Q: How does a small helical binder cover a patch of exposed hydrophobic side chains while accommodating the charges around it? That is the problem posed by this site on a Na-translocating system MpsC family protein from Oceanospirillales.

Target sequence: MSSIGEFKQELIKDYNVINNKVFGIGAVRQRVEIHDEKLVIIAENKRVPSLSYLKAIDNHTGELANHYLVQGLKKELLDVLTTKYNFDVNAIFKDYDVKAELSCTVIILKKHVHEYLMS

Starting binder, 73 residues: DEDLDRMFSVIRRLLDAMEKQLDGGWKLSAANRRVAETLERLLEYVADDSDDEGADEIYFLRRRAEEIMRRAA

In silico complex, binder last:
Amino acid sequence: MSSIGEFKQELIKDYNVINNKVFGIGAVRQRVEIHDEKLVIIAENKRVPSLSYLKAIDNHTGELANHYLVQGLKKELLDVLTTKYNFDVNAIFKDYDVKAELSCTVIILKKHVHEYLMS
Amino acid sequence: DEDLDRMFSVIRRLLDAMEKQLDGGWKLSAANRRVAETLERLLEYVADDSDDEGADEIYFLRRRAEEIMRRAA
């Protein structure tokens, strides 16, 4: 990665590809914040209609489906971070506020983000 | 697990309905195609998390979802 701005743009593209693969819809108005070893992605994610449909049929099924889809997203994201960006990832946290239609993803690396970008 | 069996029961009913619609010569709605795509992704991630329990059922449900998407394409 040549610059922080270019890195952020590329990460947003990857995040959207993953969101579209997992949920069938991409995110909009994504922002990437860098704070030492932390990457924070805030995005507007529309509610997934198929997931809402499953929850309406059976709420337990919908919640369990959501759990597995989020785990799949974390796995896909981890794979990209390790293979494409060569990051050592410590943890990935993800949460979604249905009413606000906002998602937050926090990626904790083992080193400061800038150390990986300068390598 | 009882929650996974409940989820599989719901998935089977949805796939049955979509297959009947396609077998009758009708196109799936855009909404139903997206549901099929979601189900296929869901089953893939359930399979990745499983320790072989229910592996045959997951495999067959995935095949059904994939075929539905192909037929609806």

A: Two of the binder's three helices lie against a mostly helical surface. Every structure and binding outcome here is predicted, and none is measured. Each step makes substitutions in the current lead, initially the starting binder.

Q: Would V10T/K27R/D48I outcompete the current lead?

A: Plausibly not; the predictions are evenly matched. In helix 1, Thr10 keeps valine's contact with target Thr61 and adds a hydrogen bond. In helix 2, Ile48 trades a salt bridge with target Lys75 for packing against it. Loop position 27 makes no lasting contact either way. The lead stays.

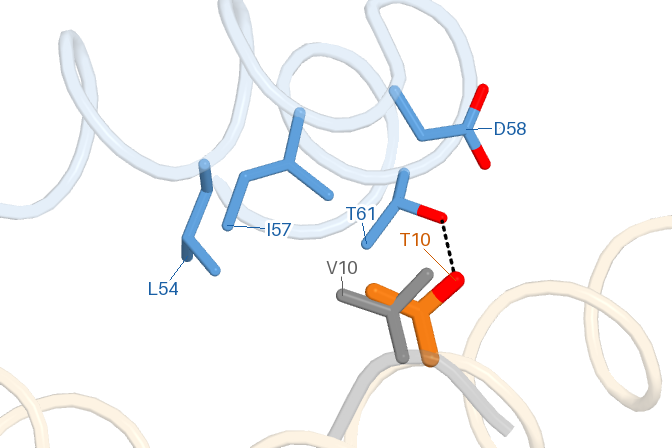
V10T near target Leu54, Ile57, Asp58 and Thr61, with the old side chain gray, the new one orange and target residues blue. The close-ups each come from a single predicted structure, whose polar contacts are dashed; the text follows the consensus of the predictions, so the two can differ.

Q: Would M7W/L39Y/D49N lose grip?

A: Yes, its predicted grip loosens greatly, and no reliable binding arrangement emerges. In the lead, Met7 touches target Thr61 and Leu64, Leu39 touches target Leu54, and Asp49 touches target Tyr68. The two new aromatic rings may crowd the interface.

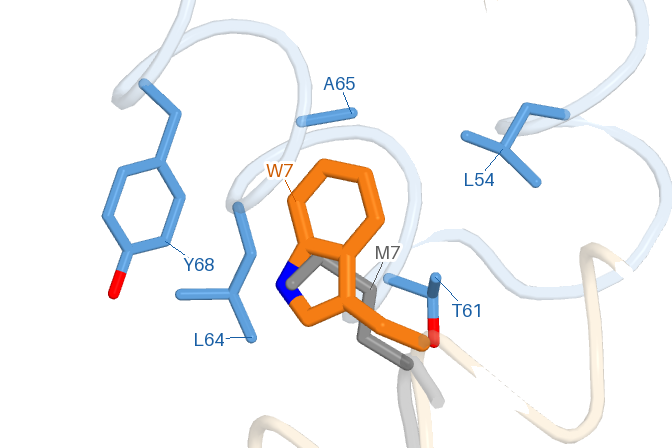
M7W near target Thr61, Leu64, Ala65 and Tyr68.

Q: How would M7T/Y45F fare?

A: Likely worse than the lead. The shorter Thr7 keeps target Leu64 but loses Thr61. Phe45 retains tyrosine's packing and adds target Tyr68, but lacks the hydroxyl that bonds to target Glu76. Binder Leu4 also leaves Tyr68. Any of these losses could matter.

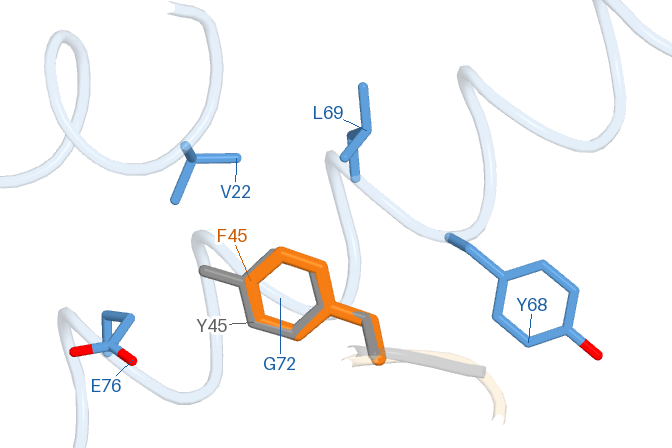
Y45F near target Val22, Tyr68, Leu69, Gly72 and Glu76.

Q: Does V10Y/V46L hold on more tightly?

A: Seemingly not; the modelled grip is far looser, with no dependable placement. Val10 originally sits against target Thr61 and Val46 against target Tyr68. Both replacements are larger, and tyrosine especially may not fit.

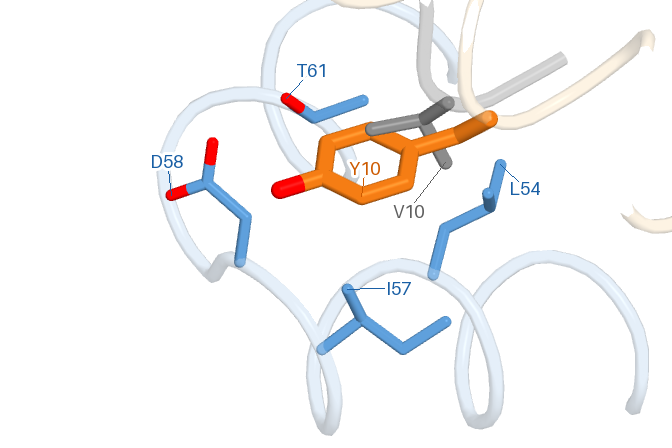
V10Y near target Leu54, Ile57, Asp58 and Thr61.

Q: Does V35A/Y45W/D48I retain less affinity?

A: Yes, far less is predicted, and its position is uncertain. Alanine trims Val35, which rests on target Ser50 and Tyr53, while Ile48 again removes the salt bridge. Tryptophan may be too broad for Tyr45's place among target Val22, Leu69 and Gly72.

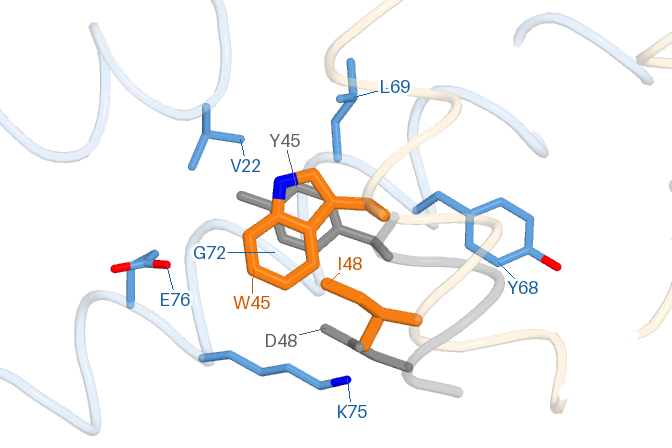
Y45W and D48I near target Val22, Leu69, Gly72, Lys75 and Glu76.

Q: Up, down or flat: how does L4E/R6V/V46I affect binding?

A: Down, by prediction. Glu4 replaces leucine's packing on target Tyr68 with a hydrogen bond. Val6 gives up arginine's salt bridge to target Asp58 and contact with His60. Ile46 still meets Tyr68, but binder Asp49 no longer does. Poorer coverage of that ring may contribute.

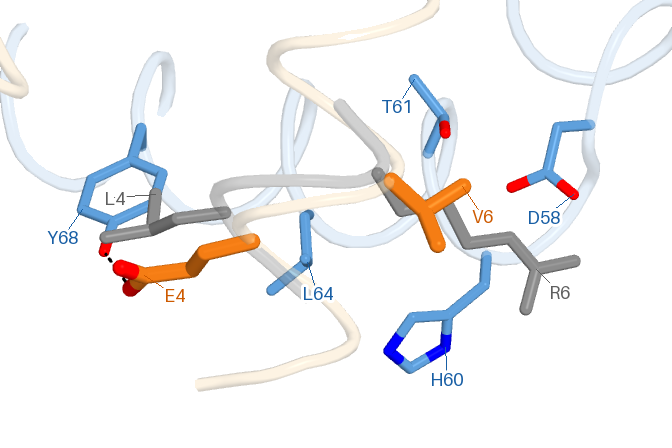
R6V and L4E near target Asp58, His60, Leu64 and Tyr68.

Q: Would R6Q/V35A outcompete the current lead?

A: Plausibly not; they are computed to be about level. Gln6 loses the salt bridge and only grazes target Asp58 and Thr61. Ala35 still reaches target Ser50 and Tyr53, although binder Thr38 loses its hydrogen bond to Ser50. Extra packing by binder Met7 and Val10 may compensate. The lead stays.

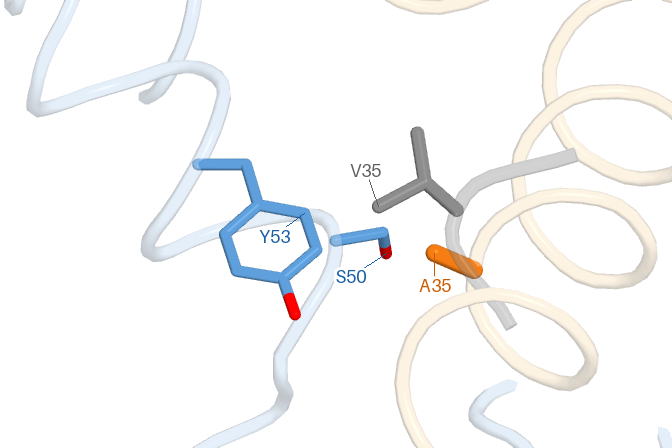
V35A near target Ser50 and Tyr53.

Q: Would R41E/Y45Q lose grip?

A: Yes, a looser grip is expected. Reversing the charge at helix 2's position 41 relieves a possible repulsion from target Lys21, but puts Glu41 near the equally negative target Glu76. Gln45 touches target Tyr68 and Gly72, losing tyrosine's contacts with Val22 and Leu69 and its bond to Glu76.

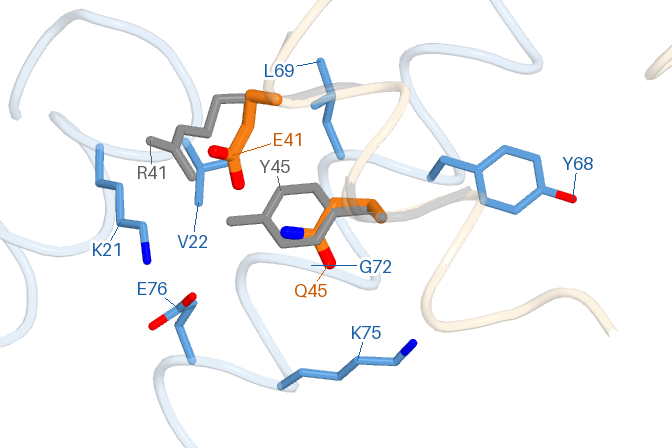
Y45Q and R41E near target Lys21, Val22, Leu69 and Glu76.

Q: How would R34Y/L39V/Y45E fare?

A: Likely far worse, with no trustworthy model of the complex. In helix 2, Arg34 only brushes target Gly24 and Ser50, and valine shortens the side chain reaching target Leu54. Glu45 would put a negative charge by target Val22, Leu69 and Glu76, probably a poor exchange for an aromatic ring.

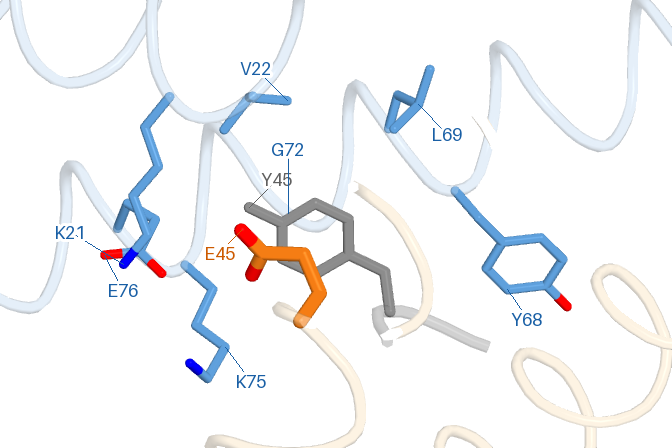
Y45E near target Val22, Leu69, Gly72 and Glu76.

Q: Does L4M/R6S hold on more tightly?

A: Seemingly not; its predicted grip is similar. Met4 preserves leucine's hydrophobic contact with target Tyr68. Ser6 gives up the salt bridge to target Asp58, which again appears dispensable. The lead is unchanged.

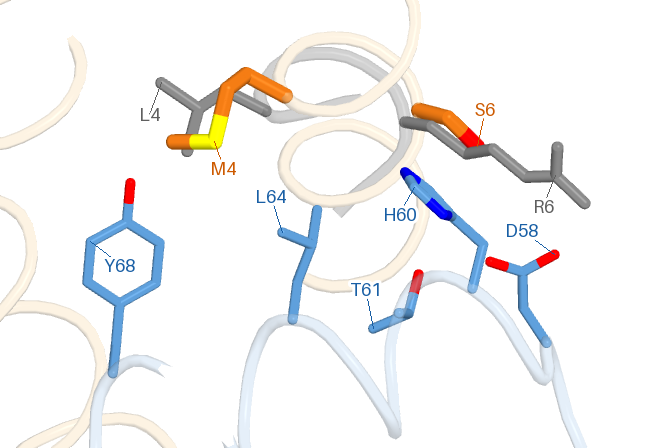
R6S and L4M near target Asp58, His60, Leu64 and Tyr68.

Q: Does M7P/R34L/T38D retain less affinity?

A: Yes, much less is expected, and it finds no convincing placement. Proline removes Met7's reach toward target Thr61 and Leu64 and may distort helix 1. Leu34 replaces a marginal contact, while Asp38 puts a charge where threonine packs against and hydrogen-bonds to target Ser50.

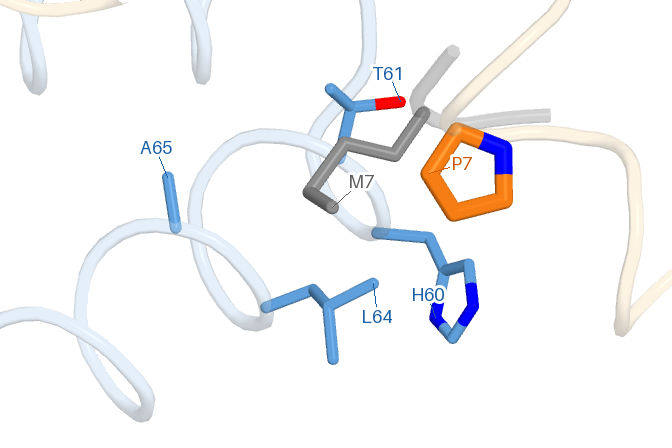
M7P near target His60, Thr61, Leu64 and Ala65.

Q: Up, down or flat for R34D/D48I?

A: Up in the prediction, so this becomes the current lead. Asp34, like the arginine before it, is at the fringe and only skims target Ser50. Ile48 exchanges the salt bridge for packing on target Lys75, whose long hydrocarbon stem can suit a nonpolar partner. Binder Met7 also gains target Tyr68. D48I has already appeared in an evenly matched variant, and the contacts do not settle which substitution helps.

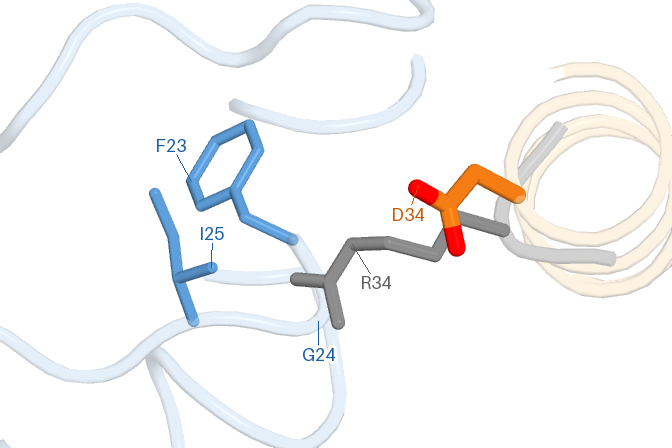
R34D near target Phe23, Gly24 and Ile25.

Q: Would V35L/L42F outcompete the current lead?

A: No, plausibly it would lose. Leu35 keeps target Tyr53 but swaps Ser50 for Leu54. In helix 2, Phe42 keeps target Ala65 but swaps Tyr68 for Leu69, and binder Met7 also leaves Tyr68. The added bulk may disturb the fit between the helices.

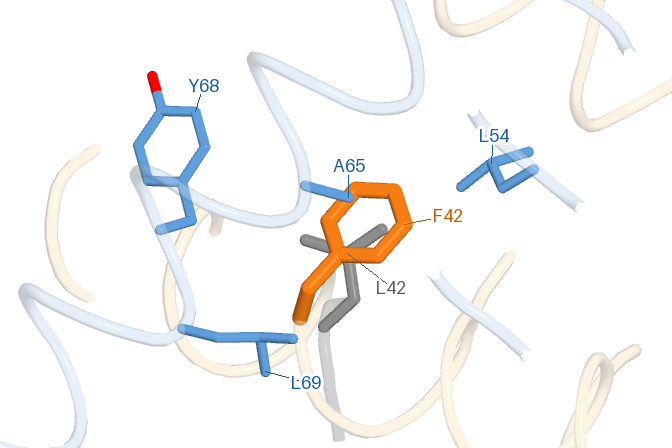
L42F near target Leu54, Ala65, Tyr68 and Leu69.

Q: Would D3N/M7I/R41E lose grip?

A: Yes, the modelled grip loosens sharply. In this lead, helix 1's Asp3 hydrogen-bonds to target His60, and Arg41 to the backbone of target Lys21 and Val22. Asn3 instead touches target Leu64, while Glu41 merely packs on Lys21; a carboxylate cannot donate hydrogen bonds as arginine does. Ile7 loses target Thr61, and binder Leu4 loses target Tyr68. The damage may be shared.

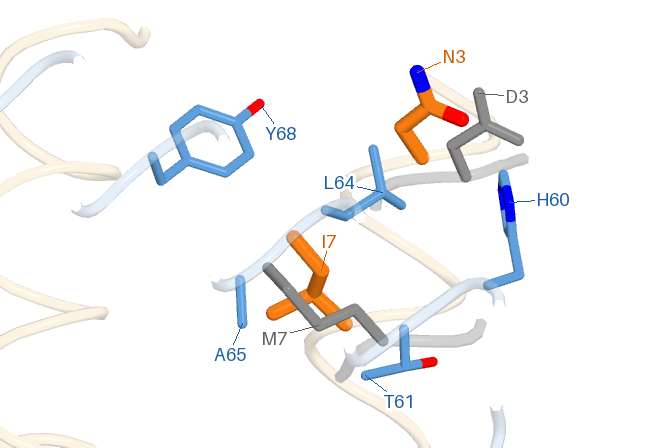
M7I and D3N near target His60, Thr61, Leu64 and Tyr68.

Q: How would V10T/V35A fare?

A: Likely worse than the lead. Thr10 adds hydrogen bonds to target Asp58 and Thr61, while Ala35 keeps target Tyr53 but loses Ser50. Binder Met7 slips off target Tyr68. Each substitution appears in an earlier, evenly matched variant, so their cost may depend on the combination or the changed lead.

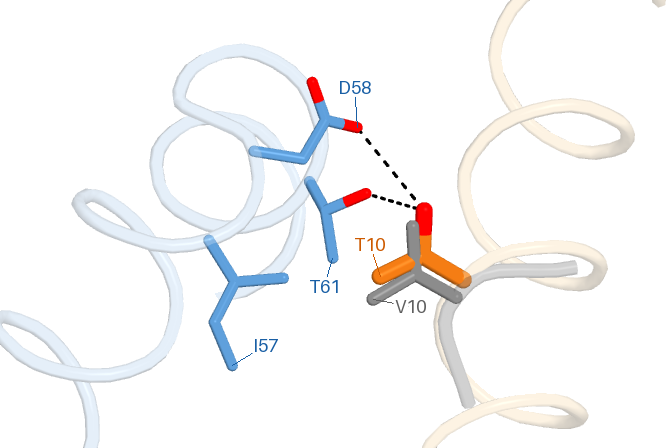
V10T near target Ile57, Asp58 and Thr61.

Q: Does L39I/D49F/M69L hold on more tightly?

A: Seemingly yes, by prediction, and it becomes the current lead. Where Asp49 in helix 2 touches only target Tyr68, Phe49 spans Tyr68, Gln71 and Lys75. Binder Leu42 gains target Leu69, though Met7 loses Tyr68. Ile39 gives up target Leu54, and position 69 in helix 3 stays away from the interface. The new ring's broader packing is a plausible cause, but it is not tested alone.

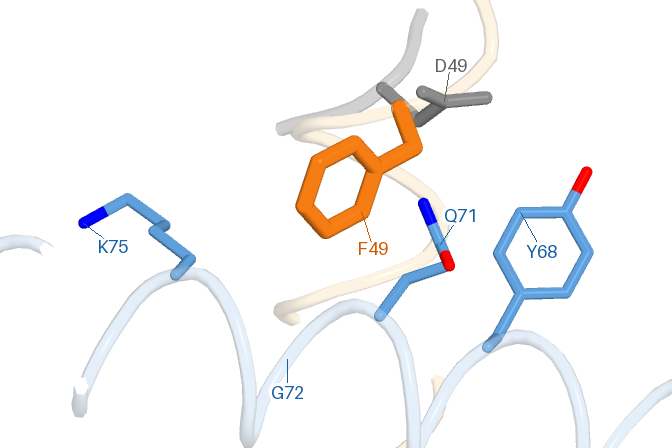
D49F near target Tyr68, Gln71, Gly72 and Lys75.

Q: Does L4I/R41Q/Y45W retain less affinity?

A: Yes, far less is predicted, with no reliable binding geometry. Ile4 reshapes the side chain on target Tyr68. Gln41 shortens and neutralizes the arginine, which in this lead bonds to the backbone of target Val22 and Phe23. Trp45 again replaces the tyrosine bonded to target Glu76, and it is common to both this setback and an earlier one.

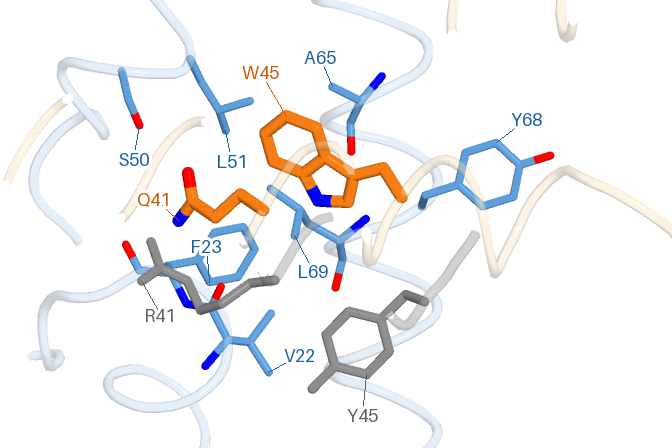
Y45W and R41Q, laid onto the earlier design's pose, near target Val22, Phe23, Tyr68 and Leu69.

Q: Which design comes out best?

A: The one carrying R34D/L39I/D48I/D49F/M69L. It is predicted to bind far better than the start, with a confidently modelled interface.

Final binder: DEDLDRMFSVIRRLLDAMEKQLDGGWKLSAANRDVAETIERLLEYVAIFSDDEGADEIYFLRRRAEEILRRAA

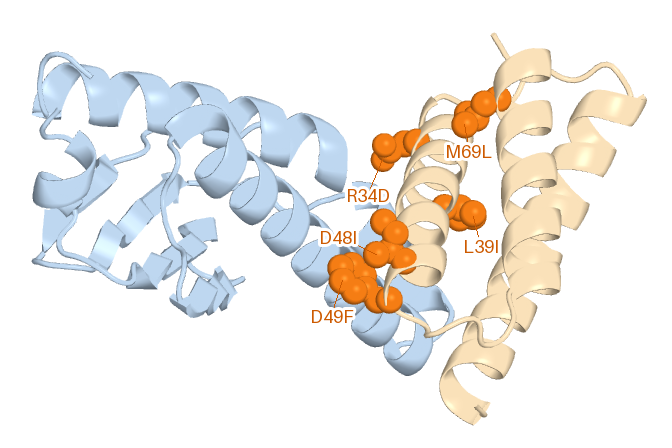
The final complex, with the target pale blue, the binder pale orange and side chains that differ from the start as orange spheres.

Q: What does this target want from a binder?

A: The predictions favor hydrophobic coverage around target Tyr68, supplied by binder Leu4, Leu42, Val46 and Phe49, with Ile48 against target Lys75. They favor tyrosine at binder position 45, packing on target Val22, Leu69 and Gly72 while bonding to Glu76; every variant replacing it falls behind. The same holds for Met7, over target Thr61 and Leu64, and Arg41, which reaches the target backbone. Compact Val10 and Val35 suit their places against target Thr61 and Tyr53, while binder Asp3 and Thr38 supply hydrogen bonds to target His60 and Ser50.

The salt bridges from binder positions 6 and 48 appear optional. The predictions discourage extra bulk at 7, 10, 35, 42 and 45, proline at 7, and acidic side chains at 4, 38, 41 and 45. Because substitutions always come in groups, each single-position preference remains an inference.